Nanobody mutations against a Paracoccus 4a-hydroxytetrahydrobiopterin dehydratase

The nanobody covers the alanine-rich C-terminal helix of this Paracoccus 4a-hydroxytetrahydrobiopterin dehydratase, together with a loop near the N-terminus, part of a strand and the edge of a neighbouring helix. All structures and binding outcomes here are computed predictions, not measurements.

Target sequence: MNRLTAQKASAGVAQLDGWKVKDDTIMRRIKTRDFAEALRIANLAGEVAEQRNHHPEIRLGWGFCRITFTTHDAGGLTQADLDAAAALDAALAGG

Starting nanobody: QVQLQESGGGLVQAGGSLRLSCAASGTLVSDLTVGWYRQAPGKERELVAGITTRGATAYADSVKSRFTISRDNAKNTVYLQMNSLKPEDTAVYYCAAYNKDYVSVKYWGQGTQVTVSS

Modelled complex:
Amino acid sequence: MNRLTAQKASAGVAQLDGWKVKDDTIMRRIKTRDFAEALRIANLAGEVAEQRNHHPEIRLGWGFCRITFTTHDAGGLTQADLDAAAALDAALAGG
Amino acid sequence: QVQLQESGGGLVQAGGSLRLSCAASGTLVSDLTVGWYRQAPGKERELVAGITTRGATAYADSVKSRFTISRDNAKNTVYLQMNSLKPEDTAVYYCAAYNKDYVSVKYWGQGTQVTVSS
């Protein structure tokens, strides 16, 4: 698993919906109507993570769900992070 | 009112190809993240392919390299090109979408049947 350069990470994140690079992570904060929706999105992110064997950090509360990907083994961002983010963006259509 | 309409399904021989269309009305497809889902009898609905508003794509492992999702903003349509079809691809295919700024609002098409005979 090859760590992305900052340029490649930035270019990849630019093709995602609402993700931002922060330090060695990518994160998206999804605004929600209530706590139940935030929890549903967190569970959907969990399903994507298990399917891809690539797991995010998830923080949620009433009105938001924040999802953060990084690749700890690489010490930063890899293509797996971008691929997982794209998969989550797509999965939100049906979730 | 936003609507999604699938077309392009049908009966095809194994190894064949089909192109599904998801035409949007009431909104611009350029504002949508779109996913193609399928549901075979007795199985749960599964995400097959997705495309973000900015063009990033994701695919289920079972269709990777055989299926291609694309967007044509001029025709306000998202496509799913399905090549090398197998009997296990037989399902009702649905497009679903949301605007990235309004994640809580989901749109679904009514579905199109794809049947792959051996």
């Amino acid at each position: 698993m090859n760590r992305l350069t900052a340029q490649k990470a930035s270019a990849g994140v630019a093709q995602l919906d609402g993700w931002k690079v922060k330090d060695d992570t990518i994160m998206r904060r999804i605004k929600t109507r209530d706590f139940a929706e935030a929890l549903r999105i967190a569970n959907l992110a969990g399903e994507v993570a298990e399917q891809r064997n690539h797991h995010p950090e998830i923080r949620l509360g009433w009105g938001f769900c924040r999802i953060t990907f990084t690749t700890h083994d690489a010490g930063g961002l890899t293509q797996a992070d971008l691929d997982a983010a794209a998969a989550l963006d797509a999965a939100l259509a049906g979730g | 009112q936003v609507q999604l309409q699938e077309s392009g399904g049908g009966l095809v021989q194994a190894g064949g190809s089909l192109r599904l269309s998801c035409a949007a009305s009431g909104t611009l497809v350029s504002d949508l993240t779109v996913g193609w889902y399928r549901q075979a009898p007795g199985k749960e609905r599964e995400l097959v392919a997705g495309i973000t508003t900015r063009g990033a794509t994701a695919y289920a492992d079972s269709v990777k390299s055989r299926f291609t999702i694309s967007r044509d903003n001029a025709k306000n349509t998202v496509y799913l090109q399905m090549n090398s079809l197998k009997p296990e691809d037989t399902a009702v295919y649905y497009c679903a979408a949301y605007n990235k700024d309004y994640v809580s609002v989901k749109y679904w098409g009514q579905g199109t049947q794809v049947t792959v005979s051996s």

Residues are numbered sequentially along each chain, without an antibody numbering scheme, and belong to the nanobody unless marked as the target's. Each mutant is made from and compared with the reference, the best design so far, which is initially the starting nanobody.

The first mutant is A58L+S104T. In CDR2, A58 rests on target A86 and A87, while S104 in CDR3 lies against target R33 and hydrogen-bonds to target E37. The pair is predicted to be very damaging. No reliable pose emerges; leucine may be too large to sit against the helix, though either mutation could be responsible.

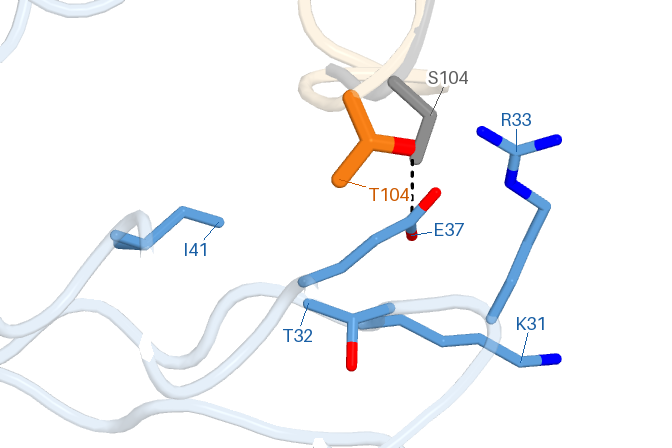
S104T near target R33 and E37, with the old side chain gray, the new one orange and target residues blue. The close-ups each come from a single predicted structure, whose polar contacts are dashed; only those that persist from model to model count as bonds in the text.

G50A+T53V+G55A alters CDR2, where G50 grazes target A90, G55 grazes target Q15, and T53 hydrogen-bonds to target D17 through side chain and backbone. Predicted binding is sharply reduced, and the nanobody cannot be placed with confidence. Valine has threonine's shape but no hydroxyl to offer the aspartate, and the alanines may crowd the glycine sites.

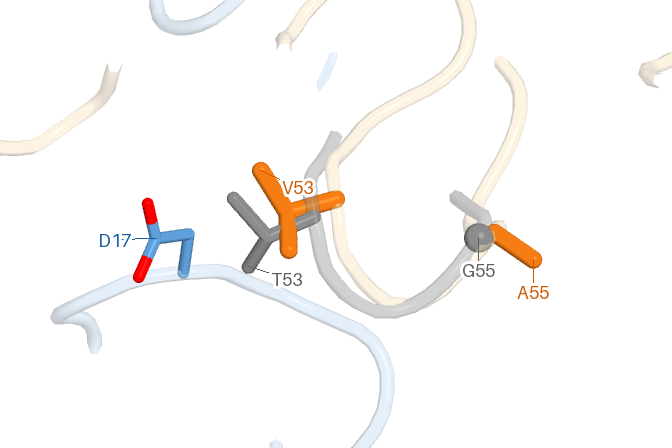
T53V and G55A beside target D17.

In T52V+R54G, the outgoing T52 hydrogen-bonds to the backbone of target Q15 and touches target D17 and D89. R54 bonds to the backbone of target A14 and leans on target Q15. The modelled interface improves, and this mutant becomes the reference. Both hydrogen bonds go, but V52 adds contact with target L16, while G54 only skims the surface. Glycine may ease the CDR2 turn, although the two effects cannot be separated.

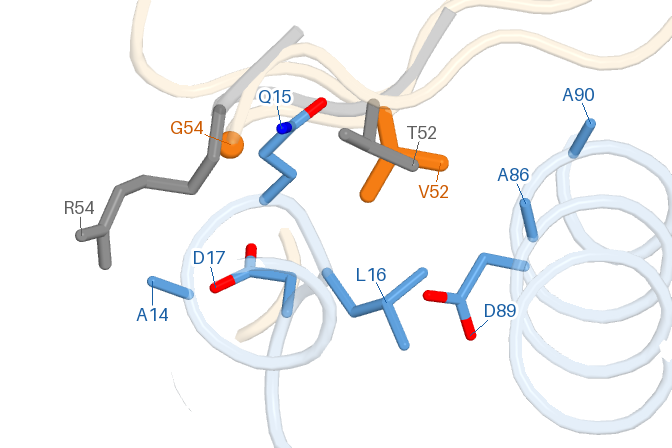
T52V and R54G among target A14, Q15, L16, D17 and D89.

Next comes A56F+T57V+K106R. A56 shares a backbone hydrogen bond with target Q15, T57 brushes target A86, and K106 bonds to the backbone of target L92. The combination is predicted to be harmful. F56 spreads over target G12, Q15, L16, L82 and A86 but loses the backbone bond, and V57 changes little. R106 bonds to the backbone of target G95 instead and approaches target R40, where charge repulsion may offset the added packing.

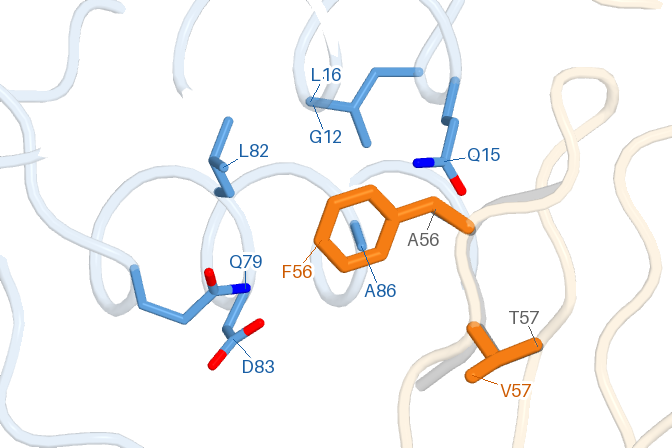
A56F and T57V near target G12, Q15, L16, L82 and A86.

G35R+G50S+G54F replaces glycines in light contact with target A93, A90 and the A14–Q15 stretch, respectively. The modelled interface deteriorates severely, leaving no trustworthy pose. Positions 35 and 50 face the C-terminal helix, and side chains there plausibly hold it away from the nanobody.

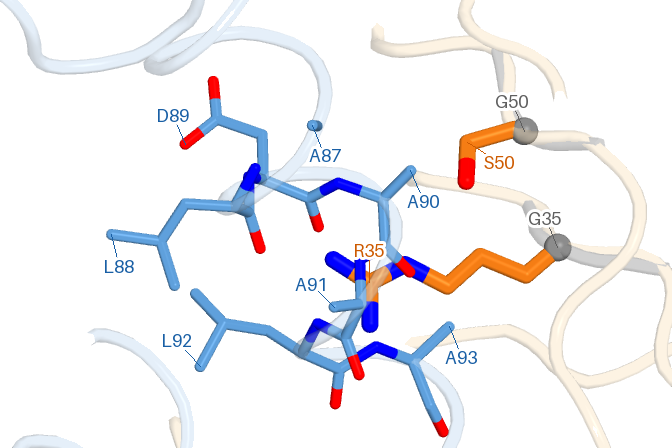
G35R and G50S, laid onto the reference pose, beside target A90 and A93.

T53L+Y98G changes the threonine bonded to target D17 and a CDR3 tyrosine that covers target L92 and A93 while hydrogen-bonding to the backbone of target D89. This is predicted to be highly damaging. No dependable pose remains, probably because neither replacement can supply the side-chain hydrogen bond and glycine also gives up the ring's packing.

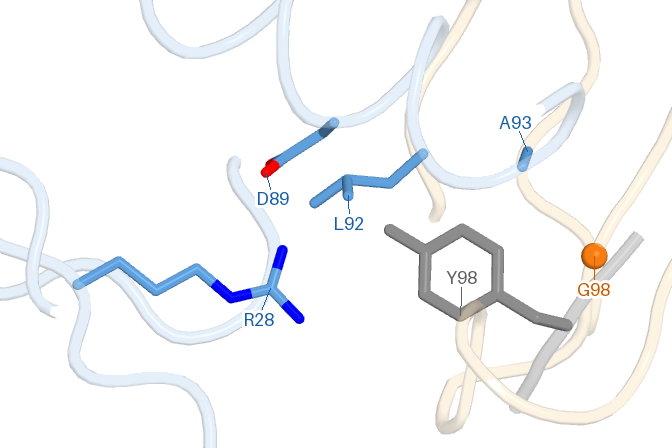
Y98G near target R28, D89, L92 and A93.

K100P+Y102N lies within CDR3, where K100 touches target D17 and Y102 has no consistent target contact. Predicted binding is improved, so both mutations enter the reference. P100 still touches target D17 and N102 stays off the target, so contacts do not explain the gain. Proline may stiffen the loop or remove an unfavourable charge near target R28.

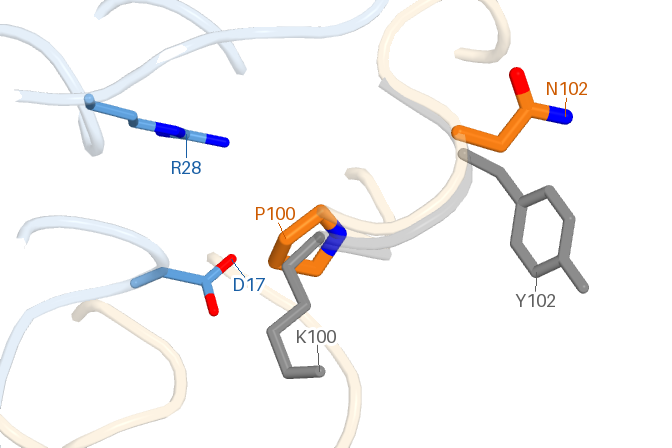
K100P and Y102N with target D17 and R28.

For V52I+A58N, the starting contacts are V52 with target L16, D17 and D89, and A58 with target A86 and A87. The mutations are predicted to be harmful. Both retain those contacts, and I52 also reaches target A90. The cause is unclear, but extra bulk or a polar amide against the alanines may fit poorly.

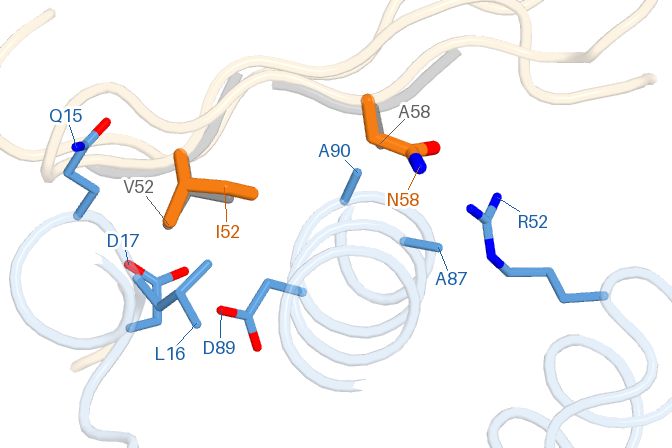
V52I and A58N near target L16, D17, A87, D89 and A90.

G50Q+A56S replaces the glycine skimming target A90 and the alanine whose backbone pairs with target Q15. Predicted binding is greatly reduced, with no convincing placement. Alanine, serine and glutamine at 50 have now all accompanied this result, suggesting a lack of room, though none is tested alone.

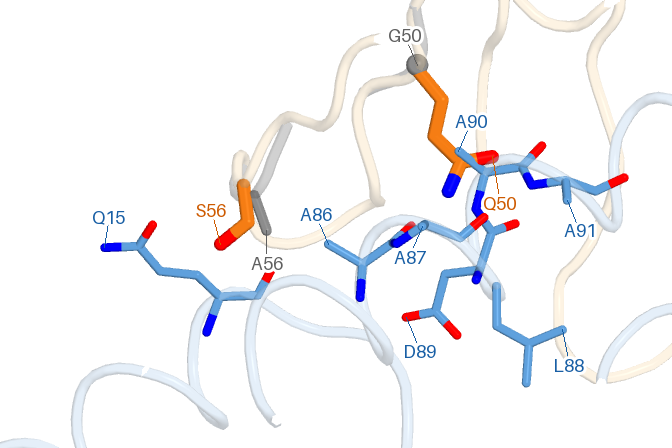
A56S and G50Q, laid onto the reference pose, near target Q15, A86 and A90.

G54L+Y98G changes the glycine beside target A14 and Q15 and the tyrosine on target D89, L92 and A93. The modelled interface deteriorates badly, and the pose is again unresolved. Removal of the tyrosine, shared with T53L+Y98G, is the likelier cause.

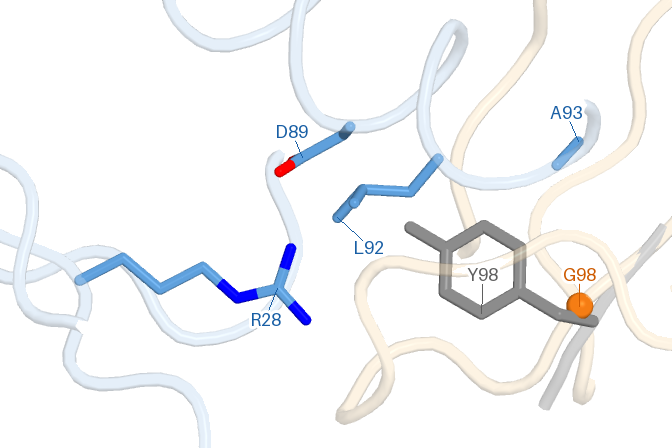
Y98G, laid onto the reference pose, with target D89, L92 and A93.

V52Y+A97Y puts aromatic rings in place of V52, which contacts target L16, D17 and D89, and A97, which just reaches target A93. The pair is predicted to be damaging. The nanobody shifts: Y52 loses target D89, Y97 makes no lasting contact, and framework Y37 trades its bonds to the backbone of target A91 and G94 for one to target A93. The added bulk seems to displace the interface.

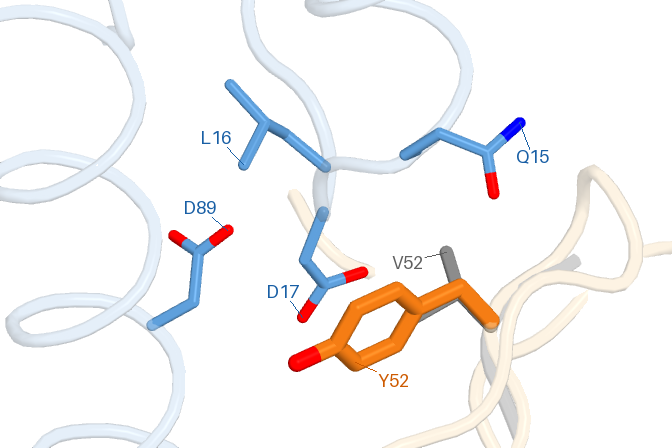
V52Y near target L16, D17 and D89, with the old binder laid onto the new pose.

In the current reference, T33 of CDR1 lightly touches target D89, A90 and A93, and G54 skims target A14 and Q15. Mutating them as T33L+G54H is predicted to be very harmful. No credible pose is found, perhaps because leucine crowds the helix and lacks the hydroxyl that bonds to target D17 in the starting design.

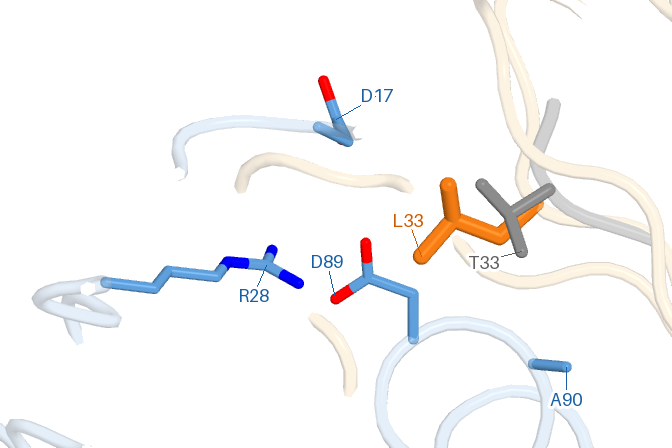
T33L, laid onto the reference pose, near target D17, D89 and A90.

G55E+Y98F affects G55, whose backbone now pairs with target Q15, and Y98, bonded to the backbone of target D89. Predicted binding is strongly reduced. E55 keeps its backbone bond and F98 still covers target L92 and A93, but the bond to target D89 disappears, as does V52's contact with target L16. The missing hydroxyl is a likely cause, though glutamate may also strain the turn.

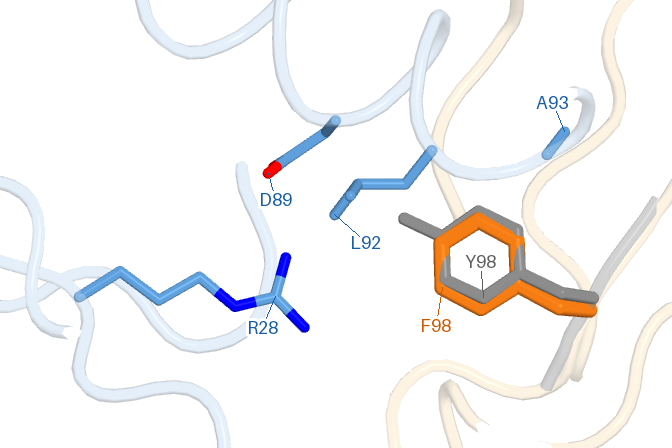
Y98F against target D89, L92 and A93.

With G54H+S104E, the residues replaced are the glycine near target A14 and Q15 and the serine bonded to target E37. The modelled interface deteriorates. H54 gains a hydrogen bond to the backbone of target L16, and E104 forms a salt bridge with target R33. However, E104 sits close to target E37, and K106 now lies near target R40, so like charges may outweigh the gains.

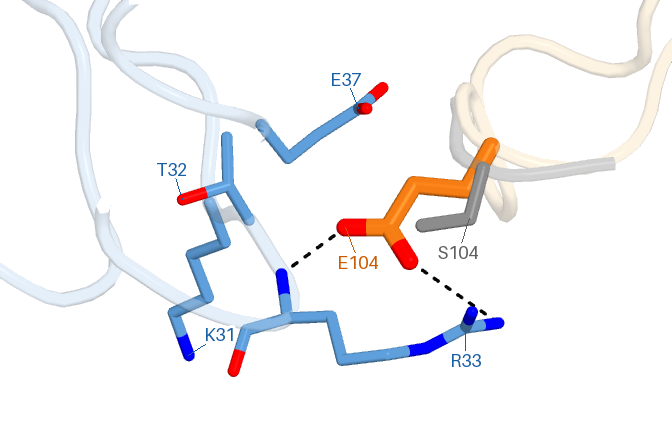
S104E beside target T32, R33 and E37.

T33F+P100L enlarges the threonine at the helix around target A90 and the proline on target D17. It is predicted to be severely damaging, and yields no reliable pose. As with leucine, a large hydrophobic residue at 33 probably does not fit, and any stiffening from proline is lost too.

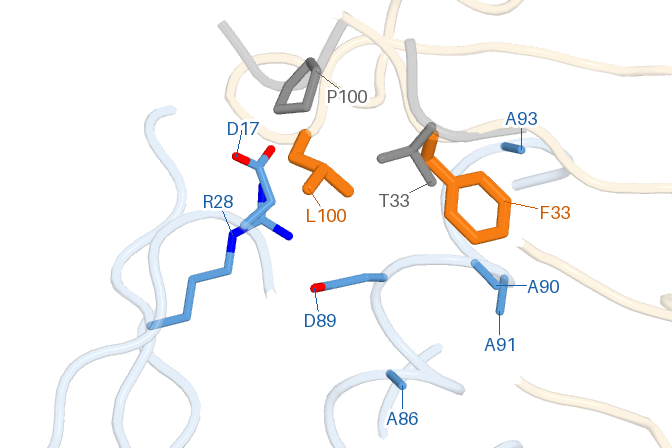
P100L and T33F, laid onto the reference pose, near target D17, R28, D89 and A90.

G35P+Y98M+S104M replaces G35, which grazes target A93, along with Y98 and S104, which bond to the backbone of target D89 and to target E37, respectively. Predicted binding is much reduced. P35 presses on target A90 and A93, M98 on target L92 and A93, and M104 on target R33 and E37. Both hydroxyl bonds vanish, as does Y37's bond to target A91, suggesting that nonpolar contact is a poor substitute.

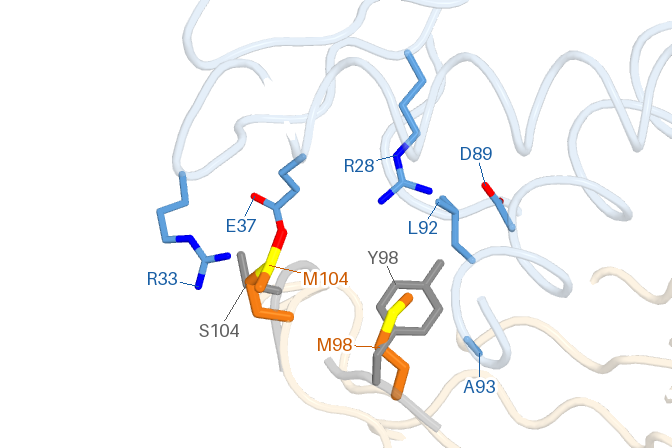
Y98M and S104M with target R33, E37, D89, L92 and A93.

D31I+V52T+V105I changes two residues without stable target contacts and returns V52, which lies on target L16, D17 and D89, to threonine. The set is predicted to be advantageous and becomes the reference. T52 regains its bond to the backbone of target Q15 as A56 loses its own, and the P100 backbone bonds to target R28. Neither isoleucine engages the target, so any effect of theirs is probably indirect. Since both directions of the threonine–valine swap accompany gains, neither residue is established as preferable.

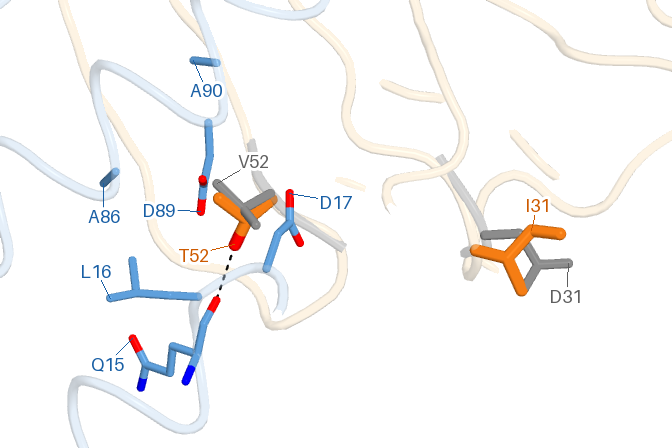
V52T and D31I, with target Q15, L16, D17 and D89.

Y98F+K106Y replaces side chains that hydrogen-bond to the backbone of target D89 and L92, respectively. The modelled interface deteriorates markedly. F98 packs against target D89, L92 and A93, and Y106 against target A93, but both bonds are gone, and A96 loses contact with target A93. This again suggests that packing alone does not hold the helix end well.

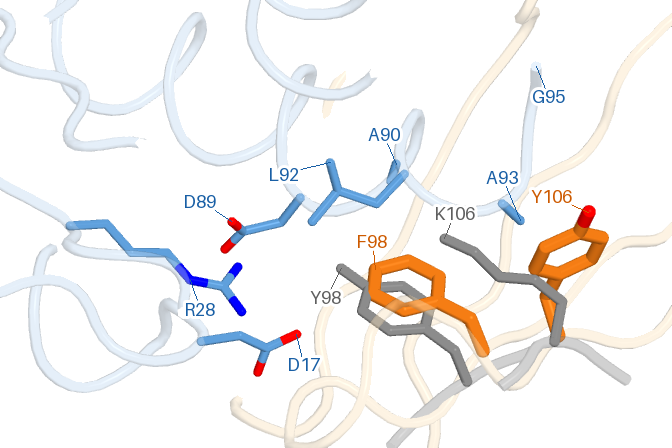
Y98F and K106Y near target D89, L92, A93 and G95.

The best design is the reference produced by D31I+V52T+V105I. It differs from the start by D31I+R54G+K100P+Y102N+V105I, and its predicted binding is greatly improved, with a confidently modelled interface.

Final nanobody: QVQLQESGGGLVQAGGSLRLSCAASGTLVSILTVGWYRQAPGKERELVAGITTGGATAYADSVKSRFTISRDNAKNTVYLQMNSLKPEDTAVYYCAAYNPDNVSIKYWGQGTQVTVSS

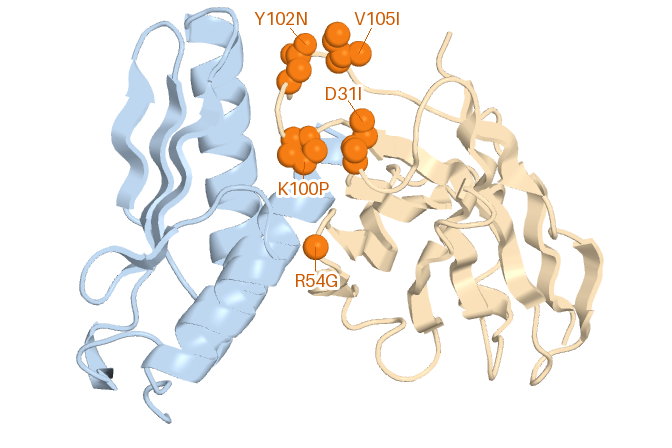
The final complex, with the target pale blue, the nanobody pale orange and side chains that differ from the start as orange spheres.

The predictions favor a close fit to the target's C-terminal helix, secured by hydrogen bonds to its backbone. Y98 bonds to target D89, K106 to target L92, and Y37 to target A91 and G94, while L47, A96 and W108 provide packing. Tyrosine at 98 has the strongest support, since every mutant replacing it fares far worse. The positions facing this helix appear to need small residues: G35, G50 and A58.

At the target's Q15–D17 loop, the predictions favor T33 and T53 as hydroxyl donors to target D17, threonine or valine at 52, and a compact G54–G55–A56 turn. In CDR3 they favor P100 near target D17 and R28, and serine at 104 for target E37. Mutations were always combined, so these individual preferences remain inferences. The changes to avoid are added bulk against the helix, nonpolar replacements for these anchoring side chains at 33, 53, 98 and 104, an acid beside target E37, and a positive charge reaching toward target R40.